The target is the HTH-type transcriptional activator RhaS from Actinomycetes, a helix-turn-helix protein that binds DNA; the chain modelled here may be one domain of it.

Target sequence: MRTLTGAFVAATGVTPLQYQQDLRMGHAELPLATTDRAVEQVARDCGYADPRHFRRLFTHRYGVSPRAFRAAVA

The binder is an antibody Fv, a VH paired with a VL, and residues are numbered sequentially along each chain.

Starting design: VH: QVQLKESGPDLVQPSQTLSLTCTVSGFSLTSLYVHWVRQPPGKGLEWVGTLFTFGPTIYNSALKSRLSISRDTSKNQVFLKLSSLETEDTAMYYCTRQNPDQPYGRYFDYWGQGTSVTVSS VL: DIQMTQTTSSLSASLGDRVTFSCRASQDIDNYVNWYQQKPDGTVKLLIFYASKLQSGVPSRFSGSGSGTDYSLTIANLEQEDFATYFCQQHFNIPATFGSGTKLEIK

Predicted starting complex, target first:
């Protein structure tokens, strides 16, 4: 019998918790791509109190710093 | 269950625009990254660009001025457009995916079979 | 951009042999090296990620090693299906870059 979590992973490739975390970090993508808002403010708007923690998580997920991401997006 | 499949013309002329489609199944475009990678004949693989989960793209700097990557999430499709084609754009074109949430998840775990594109007069 | 160098363009070996492919990065990439197999028909498959981790479904005769700038892929007990080209790739940062590949020819 497949659990609800197992069905979610089969359908999406990630757990429900990972999906929620992706959505929170993903809220940074558009502000970084479309505005000049400070990275620290983007982090706070996405619910990250510590900008250093935000930068580490962002870099781990995207393979570039938030500043480098902003400079590189089309 | 996870599949990616590239489609589009196999022969195009210089100065025209290449339009390719990657059709995906077994995952959501809002959850994972899709990349385009190409391989000129007899040469190595070259990353073309990345479509991130919420729509932003990053392009290979050598191609950025001619390149557009977009998607239609309701149709499970990712698109590549490369304008002002040159013969050097002749290559096998692949779409491939990345799950950034996997531990050490900076790798391309599933690939399309590739579609061959020749740019010639 | 980080360059990935595979200096050997081709290798020849017999069924049952052990072969090793080498790859060097232009800077320390903290084990963010992946290895891919490309069959003659052009199909590409992930074998190894993060220098040494075996992808699900890949036979255990494949292994990866290395650190810093120097990385290796090893195939033990070569089989007919292993006739292919092998690419390393760094994904320490964007742009992700690939080596030029090493073609394995079975004698």
């Amino acid at each position: 019998m497949r659990t609800l979590t197992g069905a979610f992973v089969a359908a999406t490739g990630v757990t429900p918790l990972q999906y929620q975390q992706d959505l929170r970090m993903g809220h940074a993508e558009l502000p970084l791509a479309t505005t000049d808002r400070a990275v620290e403010q983007v982090a706070r708007d996405c619910g990250y109190a510590d900008p250093r923690h935000f930068r580490r998580l962002f870099t781990h997920r995207y393979g570039v710093s938030p500043r480098a991401f902003r400079a590189a997006v089309a | 269950q996870v599949q990616l499949k590239e489609s589009g013309p196999d022969l195009v002329q210089p100065s025209q625009t290449l339009s390719l489609t990657c059709t995906v199944s077994g995952f959501s475009l809002t959850s994972l990254y899709v990349h385009w990678v190409r391989q000129p004949p007899g040469k190595g693989l070259e990353w073309v660009g990345t479509l991130f989960t919420f729509g932003p793209t990053i392009y290979n700097s050598a191609l950025k001025s001619r390149l557009s990557i977009s998607r239609d999430t309701s149709k499970n499709q990712v698109f590549l457009k490369l304008s002002s084609l040159e013969t050097e754009d002749t290559a096998m074109y692949y779409c491939t995916r990345q799950n950034p949430d996997q531990p050490y998840g900076r790798y391309f775990d599933y690939w399309g079979q590739g579609t061959s594109v020749t740019v010639s007069s | 951009d980080i360059q990935m160098t595979q200096t050997t363009s081709s290798l020849s070996a017999s069924l049952g042999d052990r072969v090793t492919f080498s790859c060097r990065a232009s800077q320390d990439i903290d084990n963010y090296v992946n290895w891919y197999q490309q069959k003659p028909d052009g199909t590409v498959k992930l074998l190894i990620f993060y220098a040494s981790k075996l992808q699900s479904g890949v036979p255990s005769r494949f292994s990866g090693s290395g650190s810093g700038t120097d990385y290796s892929l090893t195939i033990a007990n070569l089989e007919q299906e292993d006739f292919a080209t092998y690419f390393c790739q760094q994904h320490f940062n964007i742009p992700a870059t690939f080596g030029s590949g090493t073609k394995l020819e079975i004698k």

Structures and binding effects alike are computed by a model, and no assay stands behind any of them. For the starting design the model does not settle on a placement against RhaS that can be trusted, so none of its residues can be assigned a partner on the target. Each mutant below is built on the current lead, which at the outset is this starting design, and is compared with it.

The first mutant is Thr53Tyr/Tyr59Arg/Arg106Thr, all in VH: two edits in CDR-H2 and one in CDR-H3. What the old residues touch is unknown, since the lead has no reliable placement. Carrying these edits, the binder is predicted to attach to the target less firmly, and the current lead stays as it was. The mutant has no dependable placement either, so the contacts offer no explanation.

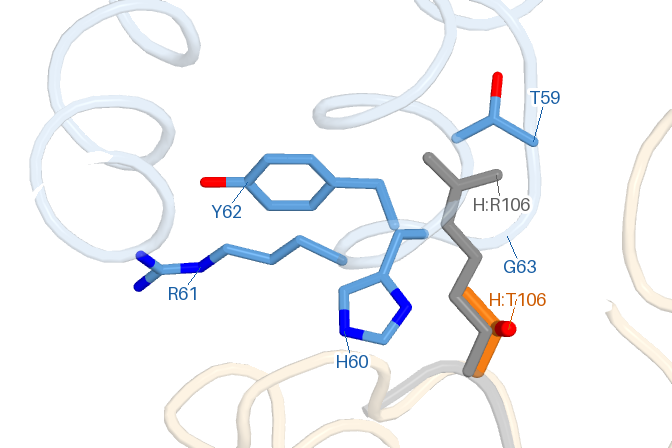
Close-up of VH Arg106Thr, with the old side chain in gray, the new one in orange and target residues Thr59, His60, Arg61, Tyr62 and Gly63 in blue. In every panel, a dashed line is a polar contact in that particular model; the text counts only contacts that most of the models share.

The next mutant is VH Phe27His/Phe54Pro/Arg106Val, with one edit in each heavy-chain CDR. Two aromatic side chains and one positive charge are replaced, and again their partners in the lead are unknown. Together the edits appear detrimental to binding in the model's prediction, and none is kept. With no trustworthy contacts before or after, the loss cannot be traced to any one of them.

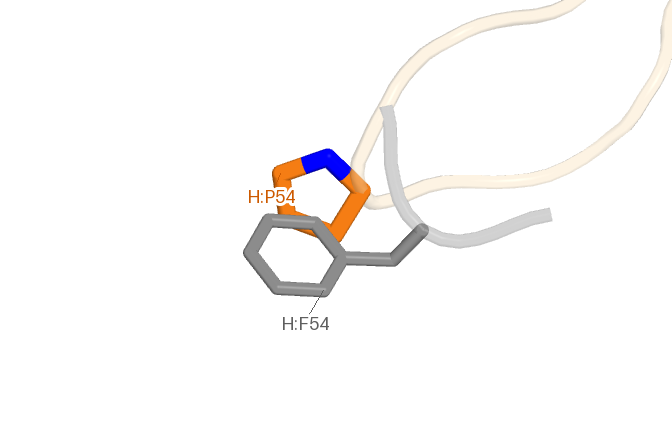
Close-up of VH Phe54Pro; no target residue is close enough to be drawn.

VH Phe52Trp/Pro56Trp places two large indole side chains in CDR-H2, where the lead has a phenylalanine and a proline of unassigned contacts. The pair yields a binder that, compared to the current lead, is predicted to grip the target less firmly, so the lead is unchanged. The new tryptophans cannot be placed reliably, and the cause remains open.

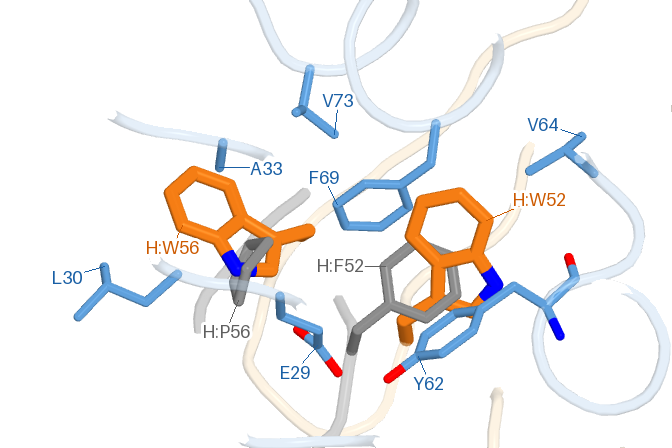
Close-up of VH Pro56Trp and Phe52Trp, with target residues Glu29, Leu30, Ala33, Tyr62, Val64, Phe69 and Val73.

In VH Leu32His/Phe54Tyr/Arg106Thr, a polar ring replaces an aliphatic side chain in CDR-H1, a hydroxyl is added to the ring at 54, and the arginine of CDR-H3 is shortened to threonine. The old contacts are undefined. This variant shows reduced predicted binding to the target and is set aside. The modelled contacts say nothing about which edit matters.

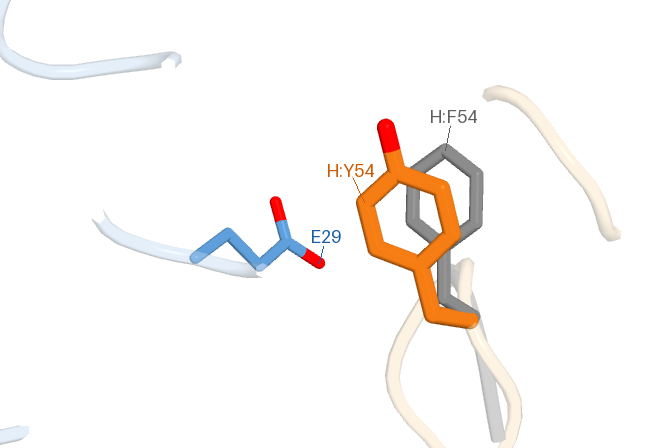
Close-up of VH Phe54Tyr, with target residue Glu29.

VH Thr53Asn/Tyr59Glu changes CDR-H2 alone, exchanging one small polar residue for another and an aromatic ring for a negative charge. Neither old residue has a known partner. Carrying the two edits, the binder is expected to attach to the target less firmly, and the lead is retained. No reliable contact explains the result.

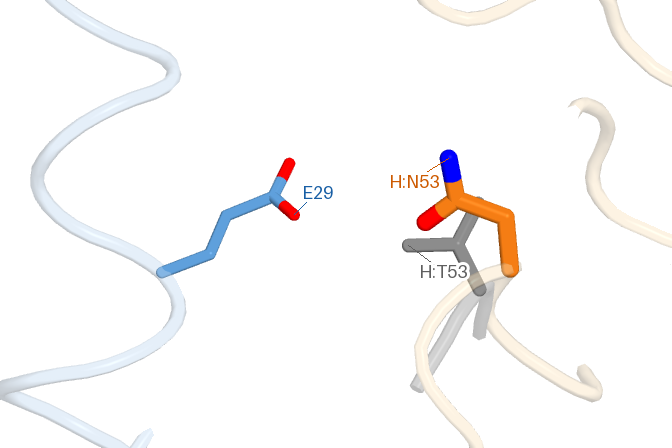
Close-up of VH Thr53Asn, with target residue Glu29.

VH Ser31Asn/Asn99Phe pairs a modest polar exchange in CDR-H1 with a new aromatic ring in CDR-H3. Once more, the old residues have no assignable contacts. The pair appears inconsequential for predicted binding, and the lead is not replaced. The new side chains have no settled position, so whether they touch RhaS at all is unclear.

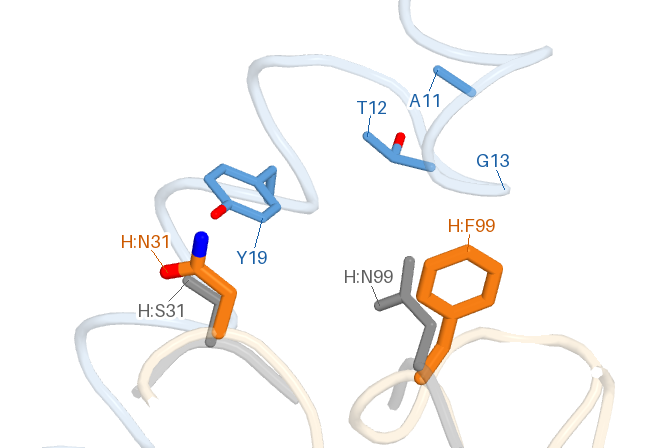
Close-up of VH Asn99Phe and Ser31Asn, with target residues Ala11, Thr12, Gly13 and Tyr19.

VH Tyr33Phe/Pro56Val/Asn99Asp removes a hydroxyl in CDR-H1, opens the proline ring to valine in CDR-H2, and introduces a negative charge in CDR-H3; the old contacts are unknown. The mutant yields a binder that, compared to the current lead, is predicted to grip the target more firmly, and it becomes the current lead. A definite interface now appears. Phe33 rests against target Tyr62, while Val56 lies against Glu29, Leu30, Ala33 and Phe69 and makes a hydrogen bond from its backbone to Glu29. Asp99 has no lasting contact. Nonpolar side chains plausibly suit this largely greasy patch, though the three edits are not separated here.

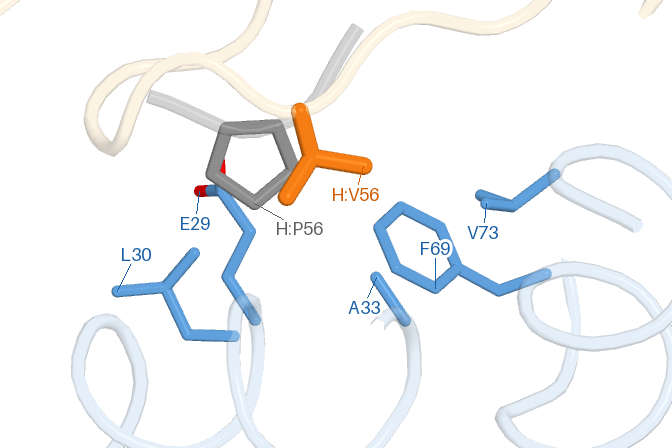
Close-up of VH Pro56Val, with target residues Glu29, Leu30, Ala33, Phe69 and Val73.

VH Val56Pro then acts alone on that lead, returning position 56 to the original proline while Phe33 and Asp99 stay. The valine it removes has the contacts just described. The Val56Pro variant shows improved predicted binding to the target and is carried forward. Pro56 keeps the same four neighbours and adds Val73, but gives up the backbone hydrogen bond to Glu29. Nearby, Ile58 gains packing on Phe69, while Phe52 loses its contact with Glu29 and Gly55 its backbone hydrogen bond there. The broader nonpolar contact may outweigh those losses. Because proline is the starting residue, the predicted advance over the starting design now rests on Phe33 and Asp99 together.

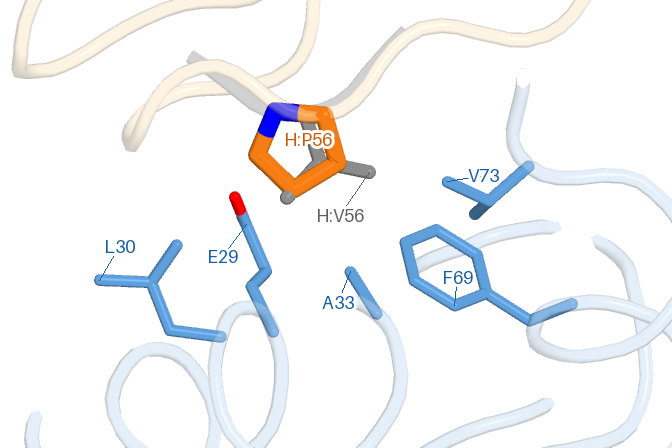
Close-up of VH Val56Pro, with target residues Glu29, Leu30, Ala33, Phe69 and Val73.

The next mutant joins VH Asp101Gln in CDR-H3 with VL Phe92Tyr in CDR-L3. In the lead, Asp101 forms a salt bridge with target Arg61 but also sits against target Asp22, another negative charge; VL Phe92 only grazes Gly63. Carrying both edits, the binder is predicted to attach to the target far more firmly, and it becomes the current lead. The Gln101 side chain hydrogen-bonds to the backbone of Gln20 and Asp22 and to Arg61. Around it, Pro100 gains a backbone hydrogen bond to Arg61, Gln102 a hydrogen bond to Gln20, and Pro103 packing on Phe8. VL Tyr92 remains marginal. Relief of the repulsion from Asp22 is a likely contributor.

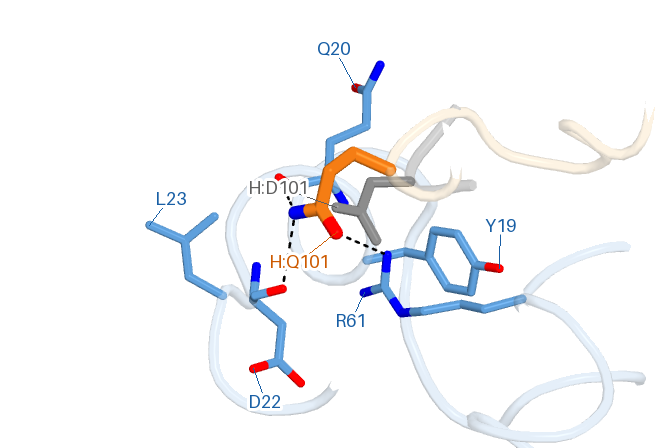
Close-up of VH Asp101Gln, with target residues Tyr19, Gln20, Asp22, Leu23 and Arg61.

VH Phe52Leu/Phe54Tyr/Arg106Tyr alters three residues with substantial contacts. Phe52 packs against Tyr62 and Phe69; Phe54 covers Gly26, His27 and Leu30 and hydrogen-bonds to Glu29 through its backbone; the Arg106 side chain hydrogen-bonds to the backbone of Thr59 and His60 and lies against His60 and Gly63. The combination appears strongly detrimental to predicted binding, and the lead is kept. The mutant's placement is no longer reliable. Loss of the arginine's hydrogen bonds may contribute, but the edits came together and cannot be ranked.

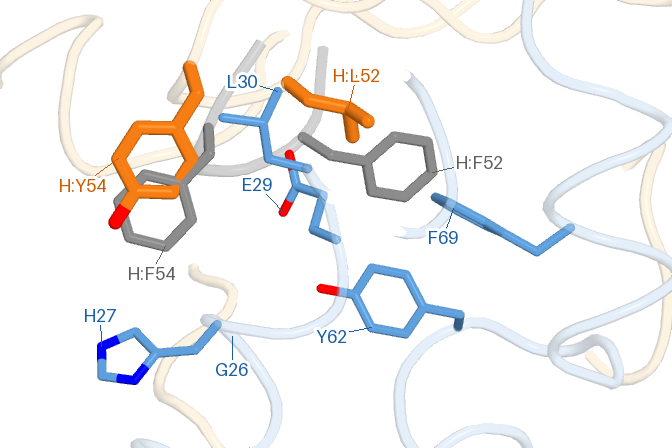
Close-up of VH Phe54Tyr and Phe52Leu, with target residues Gly26, His27, Glu29, Leu30, Tyr62 and Phe69.

VH Phe54Gly is combined with VL Tyr32Trp and VL Tyr92Phe. Phe54 has the contacts listed above, VL Tyr32 lightly brushes His60, and VL Tyr92 does the same to Gly63. The set yields a binder that, compared to the current lead, is predicted to grip the target more firmly, and all three edits are carried forward. Gly54 loses the side-chain packing but keeps the backbone hydrogen bond to Glu29. VL Trp32 now packs properly on His60, as a larger aromatic surface might, and VL Phe92, the starting residue, remains at the margin. How much each edit contributes is not resolved.

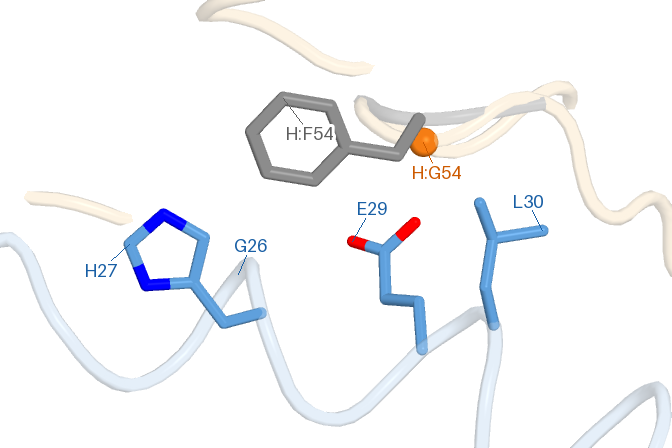
Close-up of VH Phe54Gly, with target residues Gly26, His27, Glu29 and Leu30.

In VH Phe52Trp/Tyr59Ile/Tyr104Arg, three aromatic positions change. Phe52 packs on Glu29, Tyr62 and Phe69; Tyr59 packs on Ala74; Tyr104 lies against Phe8 and hydrogen-bonds to its backbone through the side chain. This variant shows greatly reduced predicted binding to the target, and the lead stands. Trp52 keeps all its neighbours, but Ile59 has only a faint touch on Ala74, and Arg104 leaves Phe8 for slight contact with His60. Ile58 also loses Phe69 and Val73, though Pro100 gains packing on Arg61. Replacing an aromatic ring with a charged chain beside Phe8 is a plausible part of the cost.

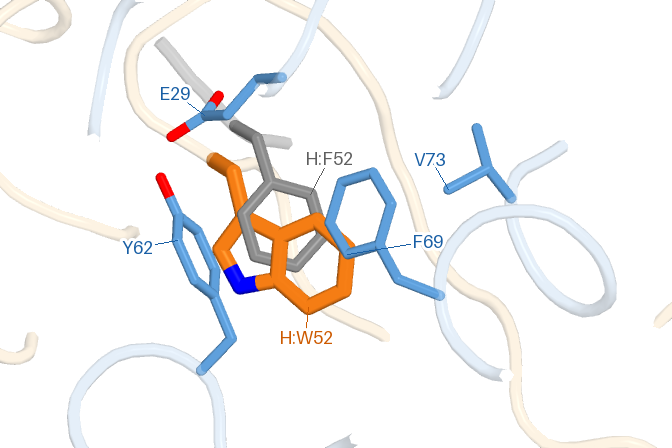
Close-up of VH Phe52Trp, with target residues Glu29, Tyr62, Phe69 and Val73.

VH Gln101Asp is a single edit that restores the starting aspartate. Gln101 bonds through its side chain to the backbone of Gln20 and Asp22 and to Arg61. Carrying Gln101Asp, the binder is predicted to attach to the target less firmly, and glutamine is retained. Asp101 makes a salt bridge with Arg61, and Pro100 packs on that arginine, but the hydrogen bonds to Gln20 and Asp22 are gone. A negative charge near Asp22 probably offsets what the salt bridge offers.

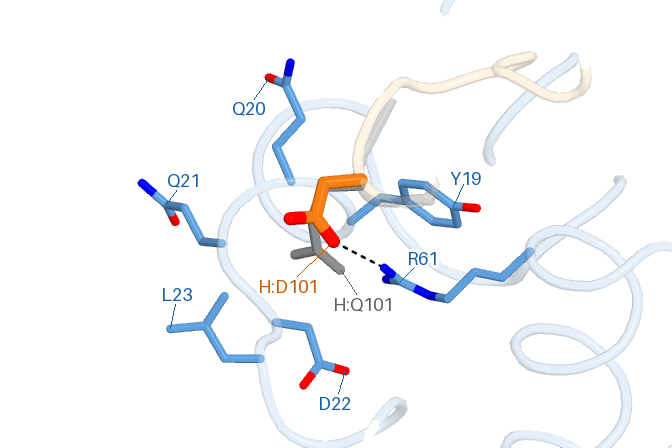
Close-up of VH Gln101Asp, with target residues Tyr19, Gln20, Gln21, Asp22, Leu23 and Arg61.

VH Thr57Val/Tyr104Phe comes with VL Lys53Ile. Thr57 pairs backbone to backbone with Ala74, Tyr104 has its packing and hydrogen bond at Phe8, and VL Lys53 scarcely reaches Leu4. Together the edits appear inconsequential for predicted binding, and the lead does not change. Val57 keeps the backbone pairing, Phe104 keeps the packing without the hydrogen bond, and VL Ile53 settles on Leu4. The new nonpolar contact may compensate for the lost hydrogen bond.

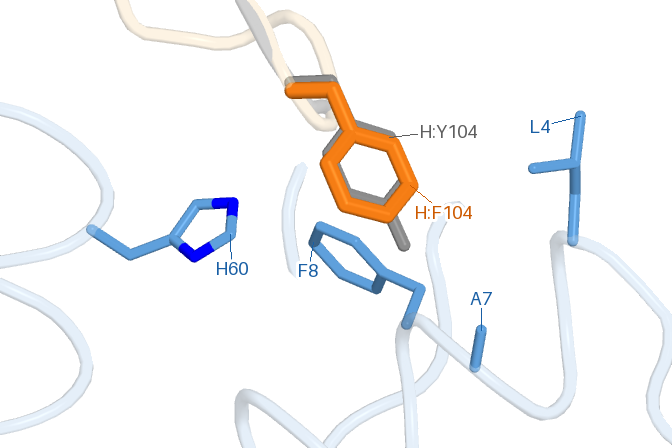
Close-up of VH Tyr104Phe, with target residues Leu4, Ala7, Phe8 and His60.

VH Gly55Ile/Thr57Ile/Arg106Lys adds bulk twice in CDR-H2 and exchanges one positive side chain for another in CDR-H3. Gly55 skims Glu29, Thr57 pairs with the backbone of Ala74, and Arg106 holds Thr59, His60 and Gly63 as before. The mutant yields a binder that, compared to the current lead, is predicted to grip the target far less firmly, and it is dropped. Ile55 packs on Leu30, which Pro56 gives up, and Ile57 keeps its backbone bond. Lys106 only skims Thr59 and His60. Tyr104 gains a side-chain hydrogen bond to the backbone of Leu4, and VL Ile94 a backbone pairing with Gly63. Positive charge alone seems not to replace arginine's hydrogen bonding, though the isoleucines may share the blame.

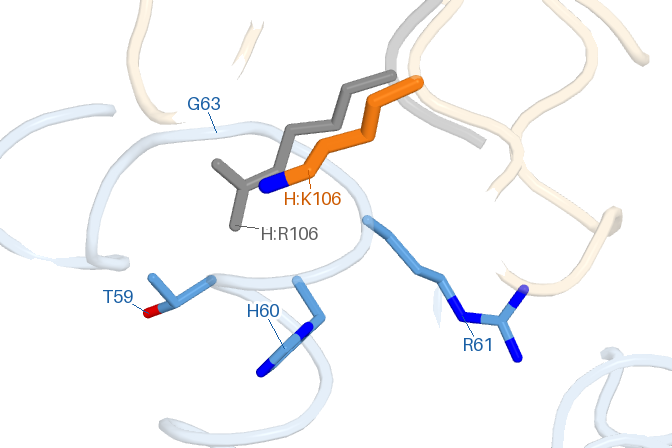
Close-up of VH Arg106Lys, with target residues Thr59, His60, Arg61 and Gly63.

VH Tyr59Trp stands alone, enlarging the aromatic side chain that packs on Ala74. The Tyr59Trp variant shows essentially unchanged predicted binding to the target, and tyrosine stays in the lead. Trp59 packs on the same alanine, so either aromatic ring seems to serve this small nonpolar partner.

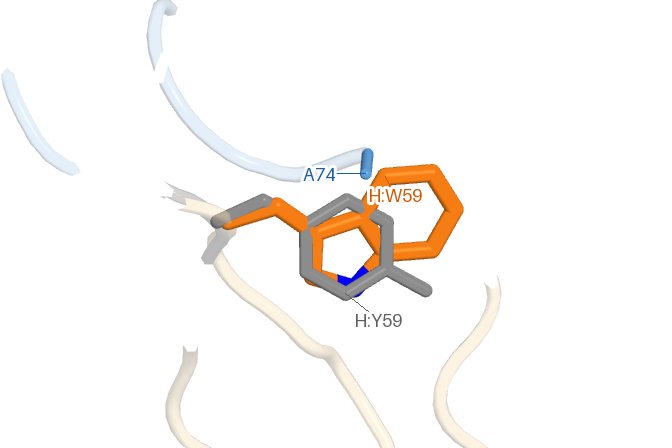
Close-up of VH Tyr59Trp, with target residue Ala74.

VH Gln102Phe, also a single edit, puts an aromatic ring in CDR-H3 where Gln102 lightly touches Tyr19 and Gln20. Carrying it, the binder is predicted to attach to the target less firmly, and the lead remains. Phe102 finds packing on His60, and Pro103 gains a backbone hydrogen bond to the same residue. Meanwhile Gln101 loses its hydrogen bonds to the backbone of Gln20 and Asp22, and Pro100 exchanges its backbone hydrogen bond to Arg61 for packing. The bulky ring probably disturbs its polar neighbours.

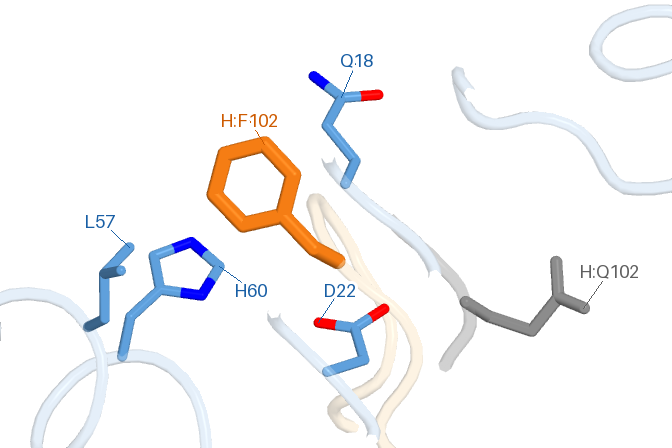
Close-up of VH Gln102Phe, with target residues Gln18, Asp22, Leu57 and His60.

VH Phe52Ile/Tyr59Pro/Gln98Glu removes two aromatic rings from CDR-H2 and adds a negative charge to CDR-H3. Phe52 packs on Glu29, Tyr62 and Phe69, Tyr59 on Ala74, and Gln98 just reaches Arg61. The combination appears strongly detrimental to predicted binding, and the lead is retained. No reliable placement survives; losing both rings may matter, but the edits are not separated.

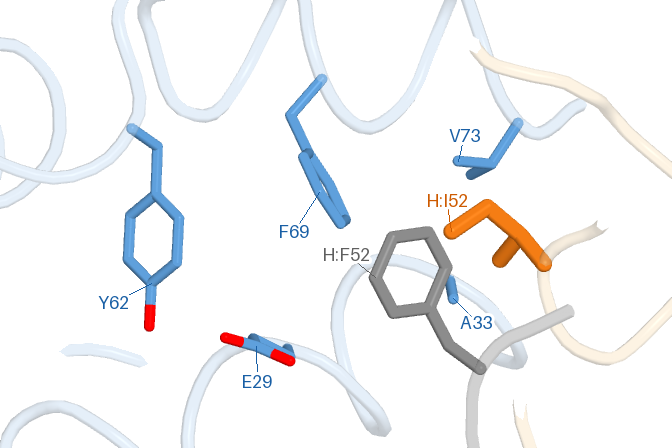
Close-up of VH Phe52Ile, with target residues Glu29, Ala33, Tyr62, Phe69 and Val73.

The best design overall is therefore the mutant that brought in VH Phe54Gly with VL Tyr32Trp and VL Tyr92Phe. Relative to the starting design it carries VH Tyr33Phe/Phe54Gly/Asn99Asp/Asp101Gln and VL Tyr32Trp, and its predicted binding is far stronger.

Best design: VH: QVQLKESGPDLVQPSQTLSLTCTVSGFSLTSLFVHWVRQPPGKGLEWVGTLFTGGPTIYNSALKSRLSISRDTSKNQVFLKLSSLETEDTAMYYCTRQDPQQPYGRYFDYWGQGTSVTVSS VL: DIQMTQTTSSLSASLGDRVTFSCRASQDIDNWVNWYQQKPDGTVKLLIFYASKLQSGVPSRFSGSGSGTDYSLTIANLEQEDFATYFCQQHFNIPATFGSGTKLEIK

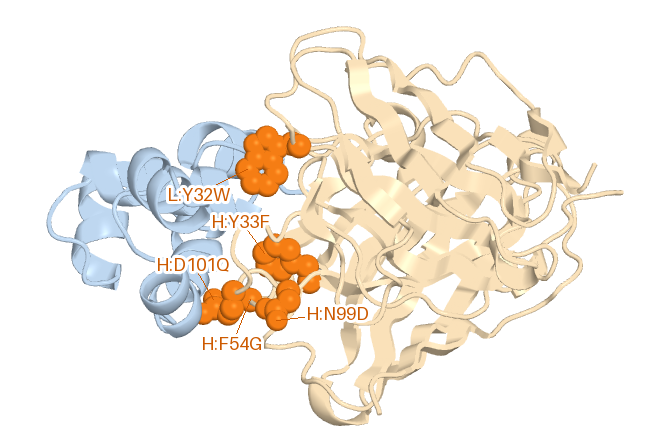
The whole final complex, with the target in pale blue, the binder in pale orange and the side chains that differ from the starting design as orange spheres.

The predictions favor a binder that treats this face of RhaS as a nonpolar groove with a polar rim. In CDR-H2, Phe52, Pro56 and Ile58 cover the patch formed by Leu30, Ala33, Tyr62, Phe69 and Val73. Proline is preferred to valine at 56 in a direct comparison; at 52, leucine and isoleucine occur only in much weaker combinations, and tryptophan keeps the contacts without a demonstrated benefit. Position 59 wants an aromatic ring against Ala74, with tyrosine and tryptophan equivalent. Glycine is accepted at 54, where the backbone bond to Glu29 persists without a side chain.

In CDR-H3, position 101 wants a neutral side chain able to hydrogen-bond, as glutamine does; aspartate reaches Arg61 but brings a negative charge close to Asp22. Position 102 should not carry a bulky phenylalanine. Position 104 suits an aromatic ring on Phe8, whose hydroxyl appears dispensable. Arginine is the best-supported choice at 106, since threonine, valine, tyrosine and lysine all occur in weaker mutants, though never alone. On VL, Trp32 offers a broad ring to His60, in a combination that leaves its own share uncertain. What to avoid, then, is added negative charge near Asp22, bulk beside Gln101, and the loss of several aromatic or arginine contacts at once.